# Tuning a helical minibinder against a MarR family regulator

The binder covered a helical surface on a MarR family winged helix-turn-helix transcriptional regulator from Pseudomonadota. That surface ran from a nonpolar patch bordered by arginines to a long, mostly acidic stretch. Every complex described here was a computer model, and every binding outcome was predicted from those models, not measured.

Target sequence: MIQHVPYWSYVVLPALLRRARTTYGDAMRKALAAVGCEDMPRNGLYVVGALSHGDLKLGDIIAQLGVSKQAGGQLVDALVLRGYVERAVDPEDRRRFVLTLTDRGRRAAAAQAIARDAIDEELIERLGEDKVMHAREVLGTLIDLRREGADAGQ

Starting binder, 92 residues: MTYEEADKRLDEIQKEVDEAAKEANPDLFGYLDELQKLHTFYKEFQADLWKEYKEEEDEEKKAAIKKEIKKIVARRRRVLKVAKQVIKEGNQ

Folding the sequences together gives this model.
């Protein structure tokens, strides 16, 4: 008897990761729209998410998101224009700026975090905490493999 | 923040949201940042308890830790329910 095979058993892992990421992106954008933050630039939610953990410089955002300096600068400019982010004088170098969330930015950060956390809770309810933890270990290992490759000069 | 302070604050937010939702123009979205921070607090508290569980050898103490984790899971999920309520009612 031929068993039914779940699609994820034959979809290559990189394609599976890309498709699975869309579930989080869609949920976060829906939450942003629901709280009046529909004008969030496409990659802006990742900047806002990063800033929710503390103030950052443009260079930190570039490094964390893997974008060019030009793309990062344009994205930050759009976030400032739309009232999610503001520039504050860097207390360690008054010729530079740090990026901080506005009140609107904090509302957006919270809304998207809540949406992301709700998906995580749904996974836990369906699969149990153990399976979700193992999935996190797989993803963490993938991240470490890239970091170790970058540190290959050891 | 202590676990007891977080529990008290979550219950207060629930009551405040219920009362504010009766107003003609409720300002509910202000609660989202605090709710997100409470969810993070419960997640971190739960993670600390799982570490204690892993290190504990006494089966009665392990069972007590697991029972406490179940309470925290319920509170964590309650935060998300309140946040969904805030988003839904603030959007009206």

Each trial changed the parent sequence, meaning the best design up to that point. Residues numbered above 100 belong to the target, and lower numbers are the binder's unless marked otherwise.

## The E121 site and the nonpolar patch

Trial 1 made R76E, replacing a helix 3 arginine that formed a salt bridge with target E121. The prediction classed this mutant as affinity-reducing. E76 found no stable partner, and Q46 and W50 lost their hydrogen bonds to E129. Facing one carboxylate with another probably caused repulsion.

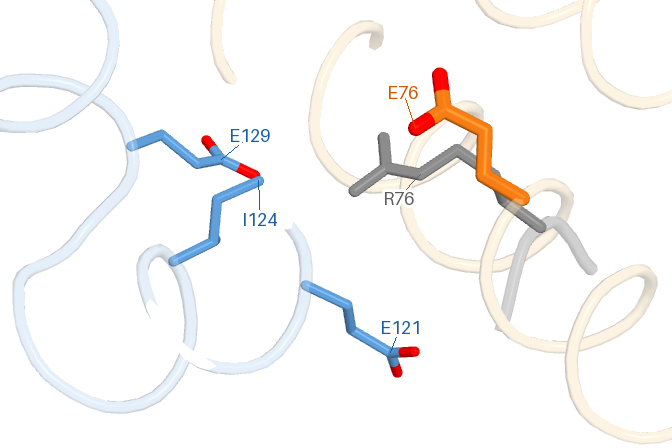
R76E near target E121, I124 and E129, with the old side chain gray, the new one orange and target residues blue. Each close-up shows one of several predicted models, with close polar atoms joined by dashes; the text goes by what most predictions agree on, which may be fewer bonds.

Trial 2 combined F29V, L32I, D33N and R77Y. F29 had rested on target V35 and R107, L32 on I114, D33 had grazed R106 and A110, and R77 had paired with E121. In silico, affinity fell far below the parent's. No reliable bound arrangement emerged, so the blame could not be divided.

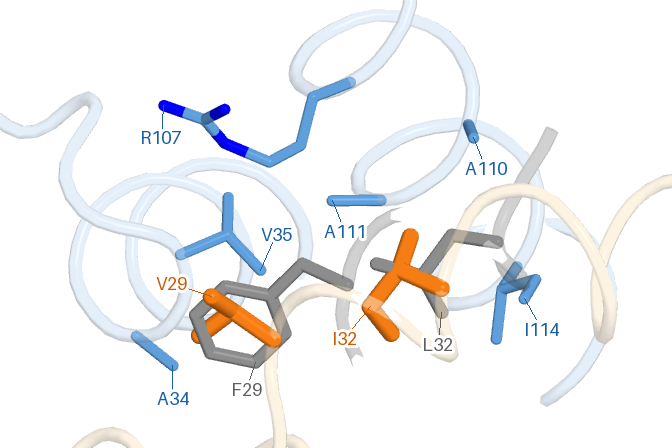
L32I and F29V near target V35, R107, A110 and I114.

Trial 3 paired L32F, at the I114 contact, with N91D, where asparagine skimmed target A34. Per the model, the pair probably lowered affinity sharply. Again the binder could not be placed with confidence. A bulkier ring may have crowded the patch, but neither change was tested alone.

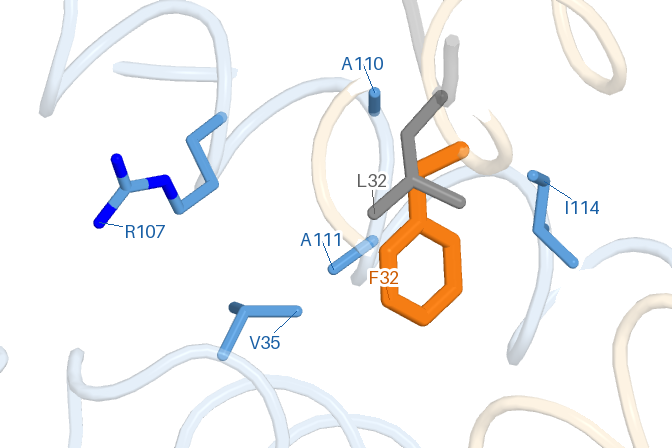
L32F near target V35, A110 and I114.

Trial 4 returned to the E121 salt bridge with R76H. This left the binder's predicted hold looser. Histidine hardly reached E121, and contacts from L32, Q36 and Q46 disappeared. Both replacements suggested that arginine's length and positive charge suited this spot.

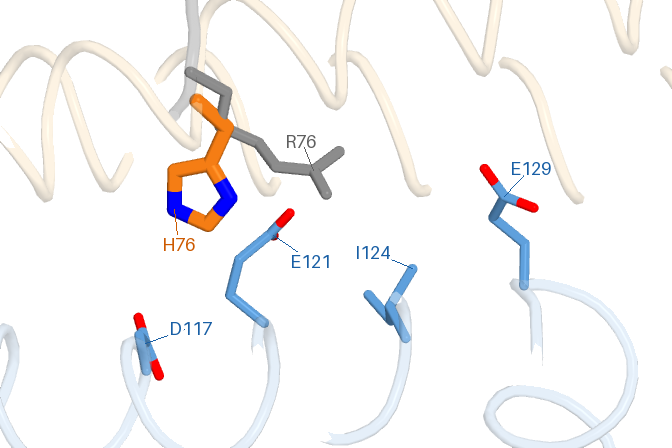
R76H near target D117, E121, I124 and E129.

## Along helices 2 and 3

Trial 5 brought D33E, Q36A, Y53K and V73H. D33 had brushed R106 and A110, Q36 had lain against A110 and A113, Y53 had no lasting contact, and V73 had grazed E129. The short version: likely better binding, so this became the parent sequence.

E33 now leaned on R106, A36 fitted against A110 and I114, K53 formed a salt bridge with D130, and H73 hydrogen-bonded to E121 while touching I124. W50 moved its hydrogen bond from E129 to D130 and settled against H134 and E137. These gains apparently outweighed losing the R76 salt bridge and L32's contact with I114, though no single change could be credited.

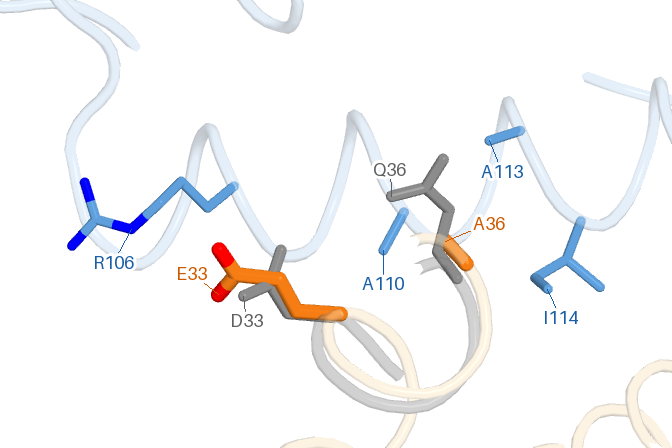
Q36A and D33E near target R106, A110, A113 and I114.

Trial 6 made A83G, removing a methyl group that sat on I114. Swapped into the parent, it did not appreciably alter predicted binding and was not kept. Glycine scarcely met I114, and W50 lost contacts, but I87 gained target A31, V35 and A111, perhaps compensating.

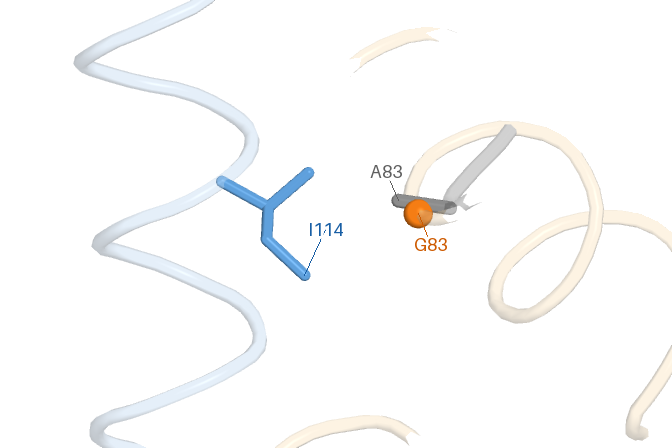
A83G beside target I114.

Trial 7 combined L80E and A83E. Both original residues touched I114, and L80 also covered D117 and E121. This mutant's predicted class was strongly affinity-reducing. The model found no convincing complex, plausibly because two carboxylates were pushed against a hydrophobic residue with acidic neighbors.

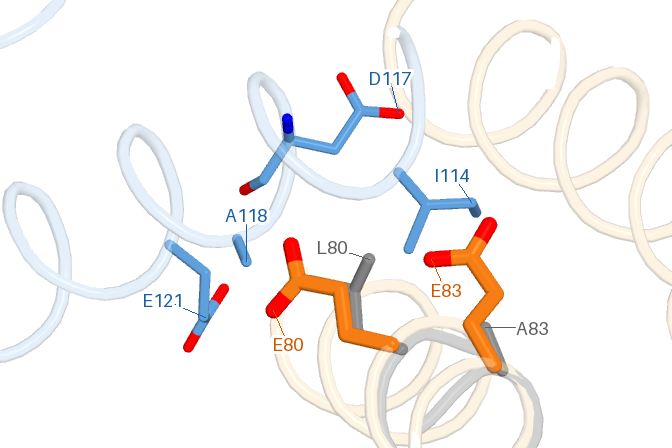
L80E and A83E near target I114, D117, A118 and E121, with the variant laid onto the earlier design's pose.

Trial 8 made L32I, R77M, L80V and I87V. L32 lightly touched target V35 and A110, R77 lay on E121 and paired with E125, L80 spanned I114, D117 and E121, and I87 skimmed target A34 and V35. Computed affinity declined steeply. I32 gained A110 and V87 stayed peripheral, but M77 could only rest against E125, and V80 reached just A118. Losing a charge pair and central packing probably outweighed R76's restored salt bridge.

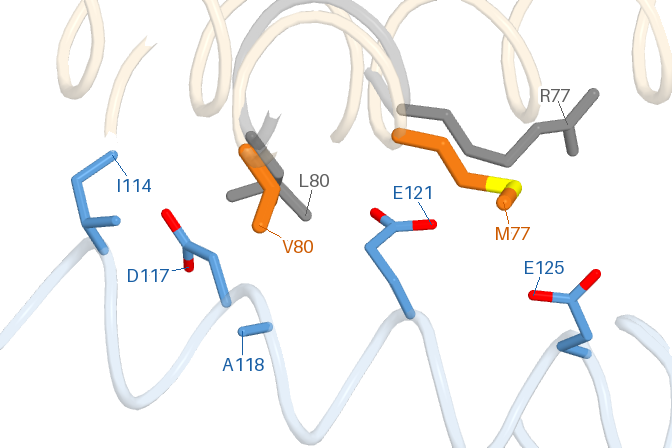
L80V and R77M near target I114, D117, A118, E121 and E125.

Trial 9 tried F29I, A47S, K54L and I69A. F29 covered target V35 and R107, K54 paired with E137, and A47 and I69 grazed M133 and E129, respectively. According to the model, the set probably lowered affinity. I29 kept only R107, S47 and L54 held no steady contacts, A69 stayed marginal, and W50 lost D130 and H134. Both ends of the interface thinned, which may explain the decline.

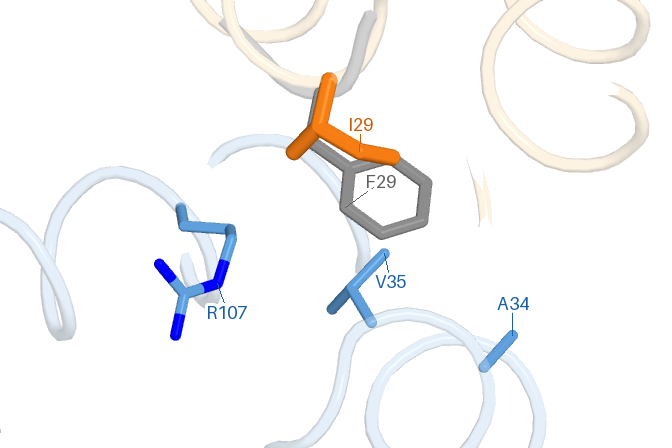
F29I near target A34, V35 and R107.

## Around E129 and I114

Trial 10 made Q46A, removing a glutamine that lay against E129 and hydrogen-bonded to it. The modelled hold came out tighter, and Q46A joined the parent sequence. Alanine hardly touched E129, and H73 packed less on E121, but H39 gained a hydrogen bond to E121 and R76 recovered its salt bridge there. The smaller residue may have let the helices settle better, so an existing hydrogen bond was not necessarily worth keeping.

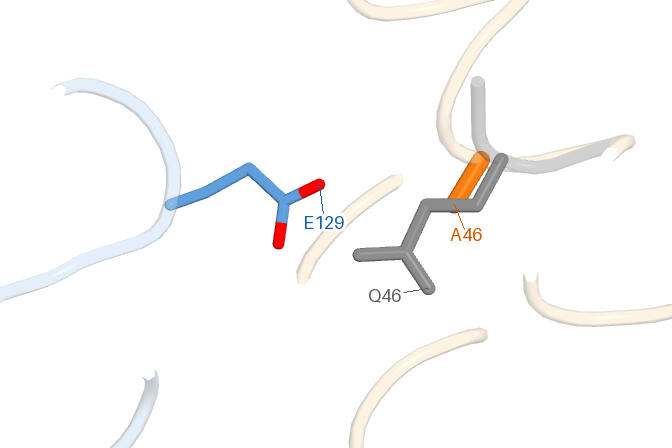
Q46A beside target E129.

Trial 11 made L35W, at a binder leucine that only brushed I114. In short, binding was likely much worse. Tryptophan added no real contact. K43 gained a salt bridge with D117, but hydrogen bonds from H39 to E121 and from N91 to the target A34 backbone vanished. The large ring may have disturbed the binder's seating.

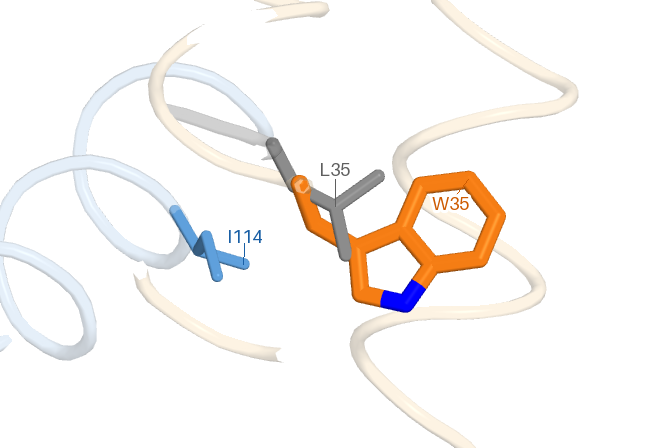
L35W beside target I114.

Trial 12 repeated A83G, with alanine still resting on I114. In this newer parent, it left predicted binding about the same and was set aside. Glycine again nearly lost I114, while I87 picked up A111 and I114, apparently covering for it.

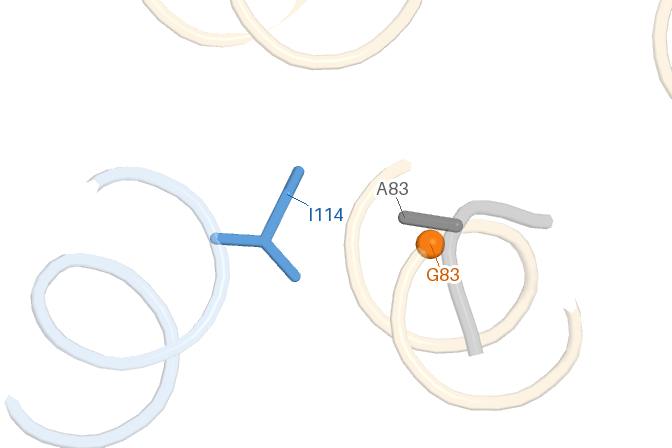
A83G in the newer parent, beside target I114.

Trial 13 combined F29E, A46K, R76Y and A83V. Beforehand, F29 lay on target V35 and R107, A46 skimmed E129, R76 paired with E121, and A83 touched I114. The mutant was predicted to be strongly affinity-reducing. The binder shifted, with E29 pairing with R107, K46 with E129, Y76 hydrogen-bonding to D117, and V83 meeting A110 and I114. The new salt bridges seemingly could not repay the lost contacts of R76, H39 and H73 in the center.

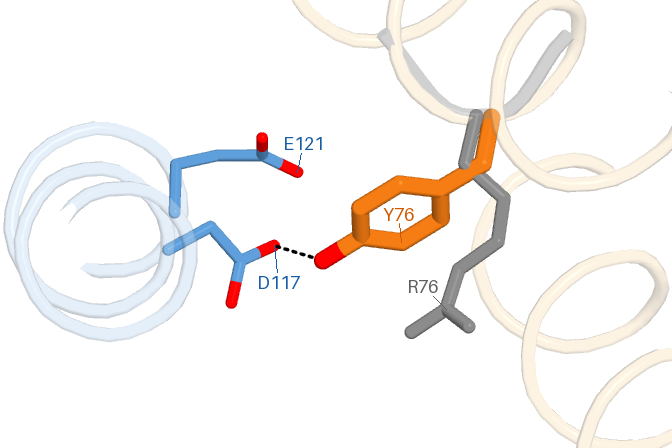
R76Y near target D117 and E121, with the old binder laid onto the new pose.

## The acidic stretch from D117 to E137

Trial 14 made W50F and H73I. W50 lay across E129, M133 and H134 and hydrogen-bonded to D130, while H73 bonded to E121 and touched I124. In silico, affinity dropped below the parent's. F50 retained only E129, I73 merely grazed that residue, and K53 lost its salt bridge. Neither replacement could donate a side-chain hydrogen bond, a likely handicap among carboxylates.

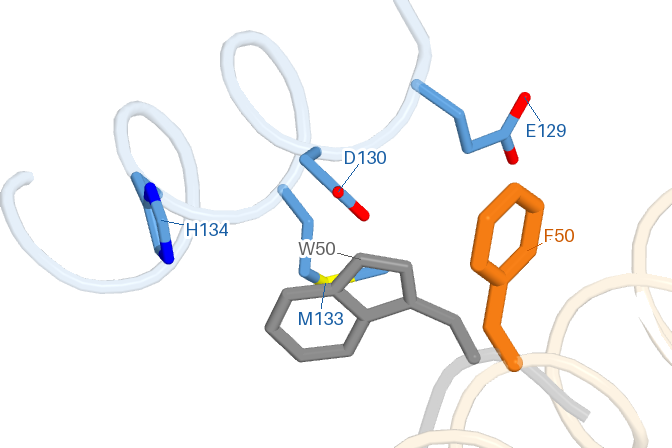
W50F near target E129, D130, M133 and H134.

Trial 15 tried E33Y, W50K, K53R and H73R. E33 and K53 had formed salt bridges with R106 and D130, and W50 and H73 had the same contacts as before. Per the model, these changes probably cut affinity severely. K50 paired with E129, and R73 paired with E121 while keeping I124. However, Y33 only rested on R106, R53 had no steady partner, and tryptophan's broad coverage was gone. Added positive charge apparently could not replace that fit.

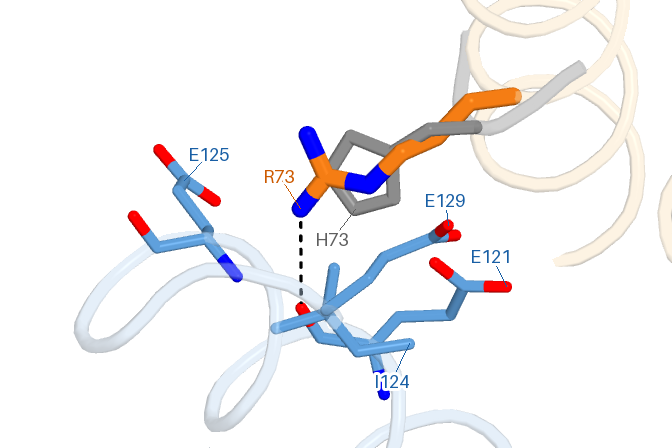
H73R near target E121, I124, E125 and E129.

Trial 16 combined H39S and K51Y. H39 lay on D117 and hydrogen-bonded to it and E121, whereas K51 had no lasting contact. The pair left the predicted hold tighter and was kept. S39 retained the D117 bond, and Y51 lay against M133 and hydrogen-bonded to E137. L32 regained I114, H73 packed on E121 again, and R76 reached D117. Tyrosine may have extended the interface while serine made room, but their contributions were not separated.

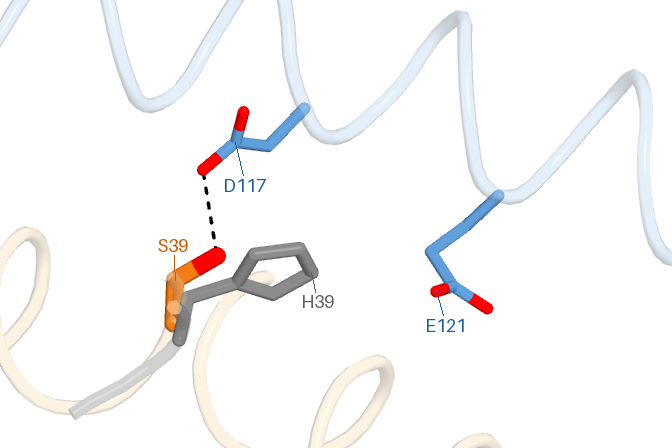
H39S near target D117 and E121.

## What this surface favored

The best design, predicted to bind far better than the start, carried D33E, Q36A, H39S, Q46A, K51Y, Y53K and V73H.

Final binder: MTYEEADKRLDEIQKEVDEAAKEANPDLFGYLEELAKLSTFYKEFAADLWYEKKEEEDEEKKAAIKKEIKKIHARRRRVLKVAKQVIKEGNQ

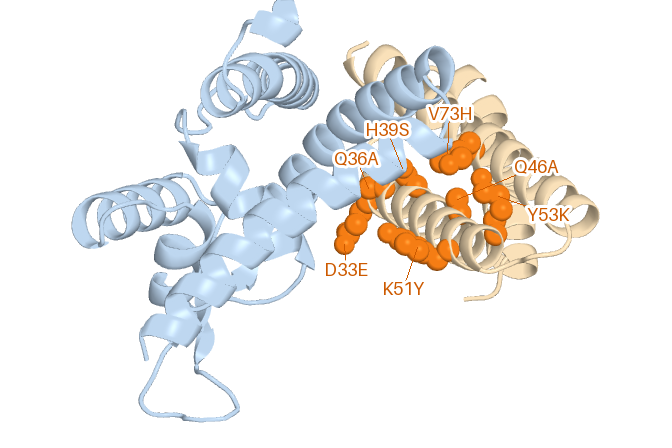
The final complex, with the target pale blue, the binder pale orange and side chains differing from the start as orange spheres.

Over target A34, V35, A110 and I114, the predictions favored nonpolar side chains: aromatic F29, aliphatic L32, L80 and I87, and small A36, with alanine or glycine at 83. E33 complemented R106 at the edge.

Along the acidic stretch, they favored well-placed cations and hydrogen-bond donors. R76, R77, H73 and S39 served D117, E121 and E125, while K53 and K54 paired with D130 and E137. W50 and Y51 combined broad rings with donor groups around M133, and alanine beat glutamine at 46.

The predictions argued against glutamate or histidine at 76 and tryptophan at 35. Less certainly, since these changes came in groups, they disfavored acids at 80 and 83, smaller residues at 29 and 80, and replacing W50. New salt bridges did not rescue variants that gave up central contacts or broad packing.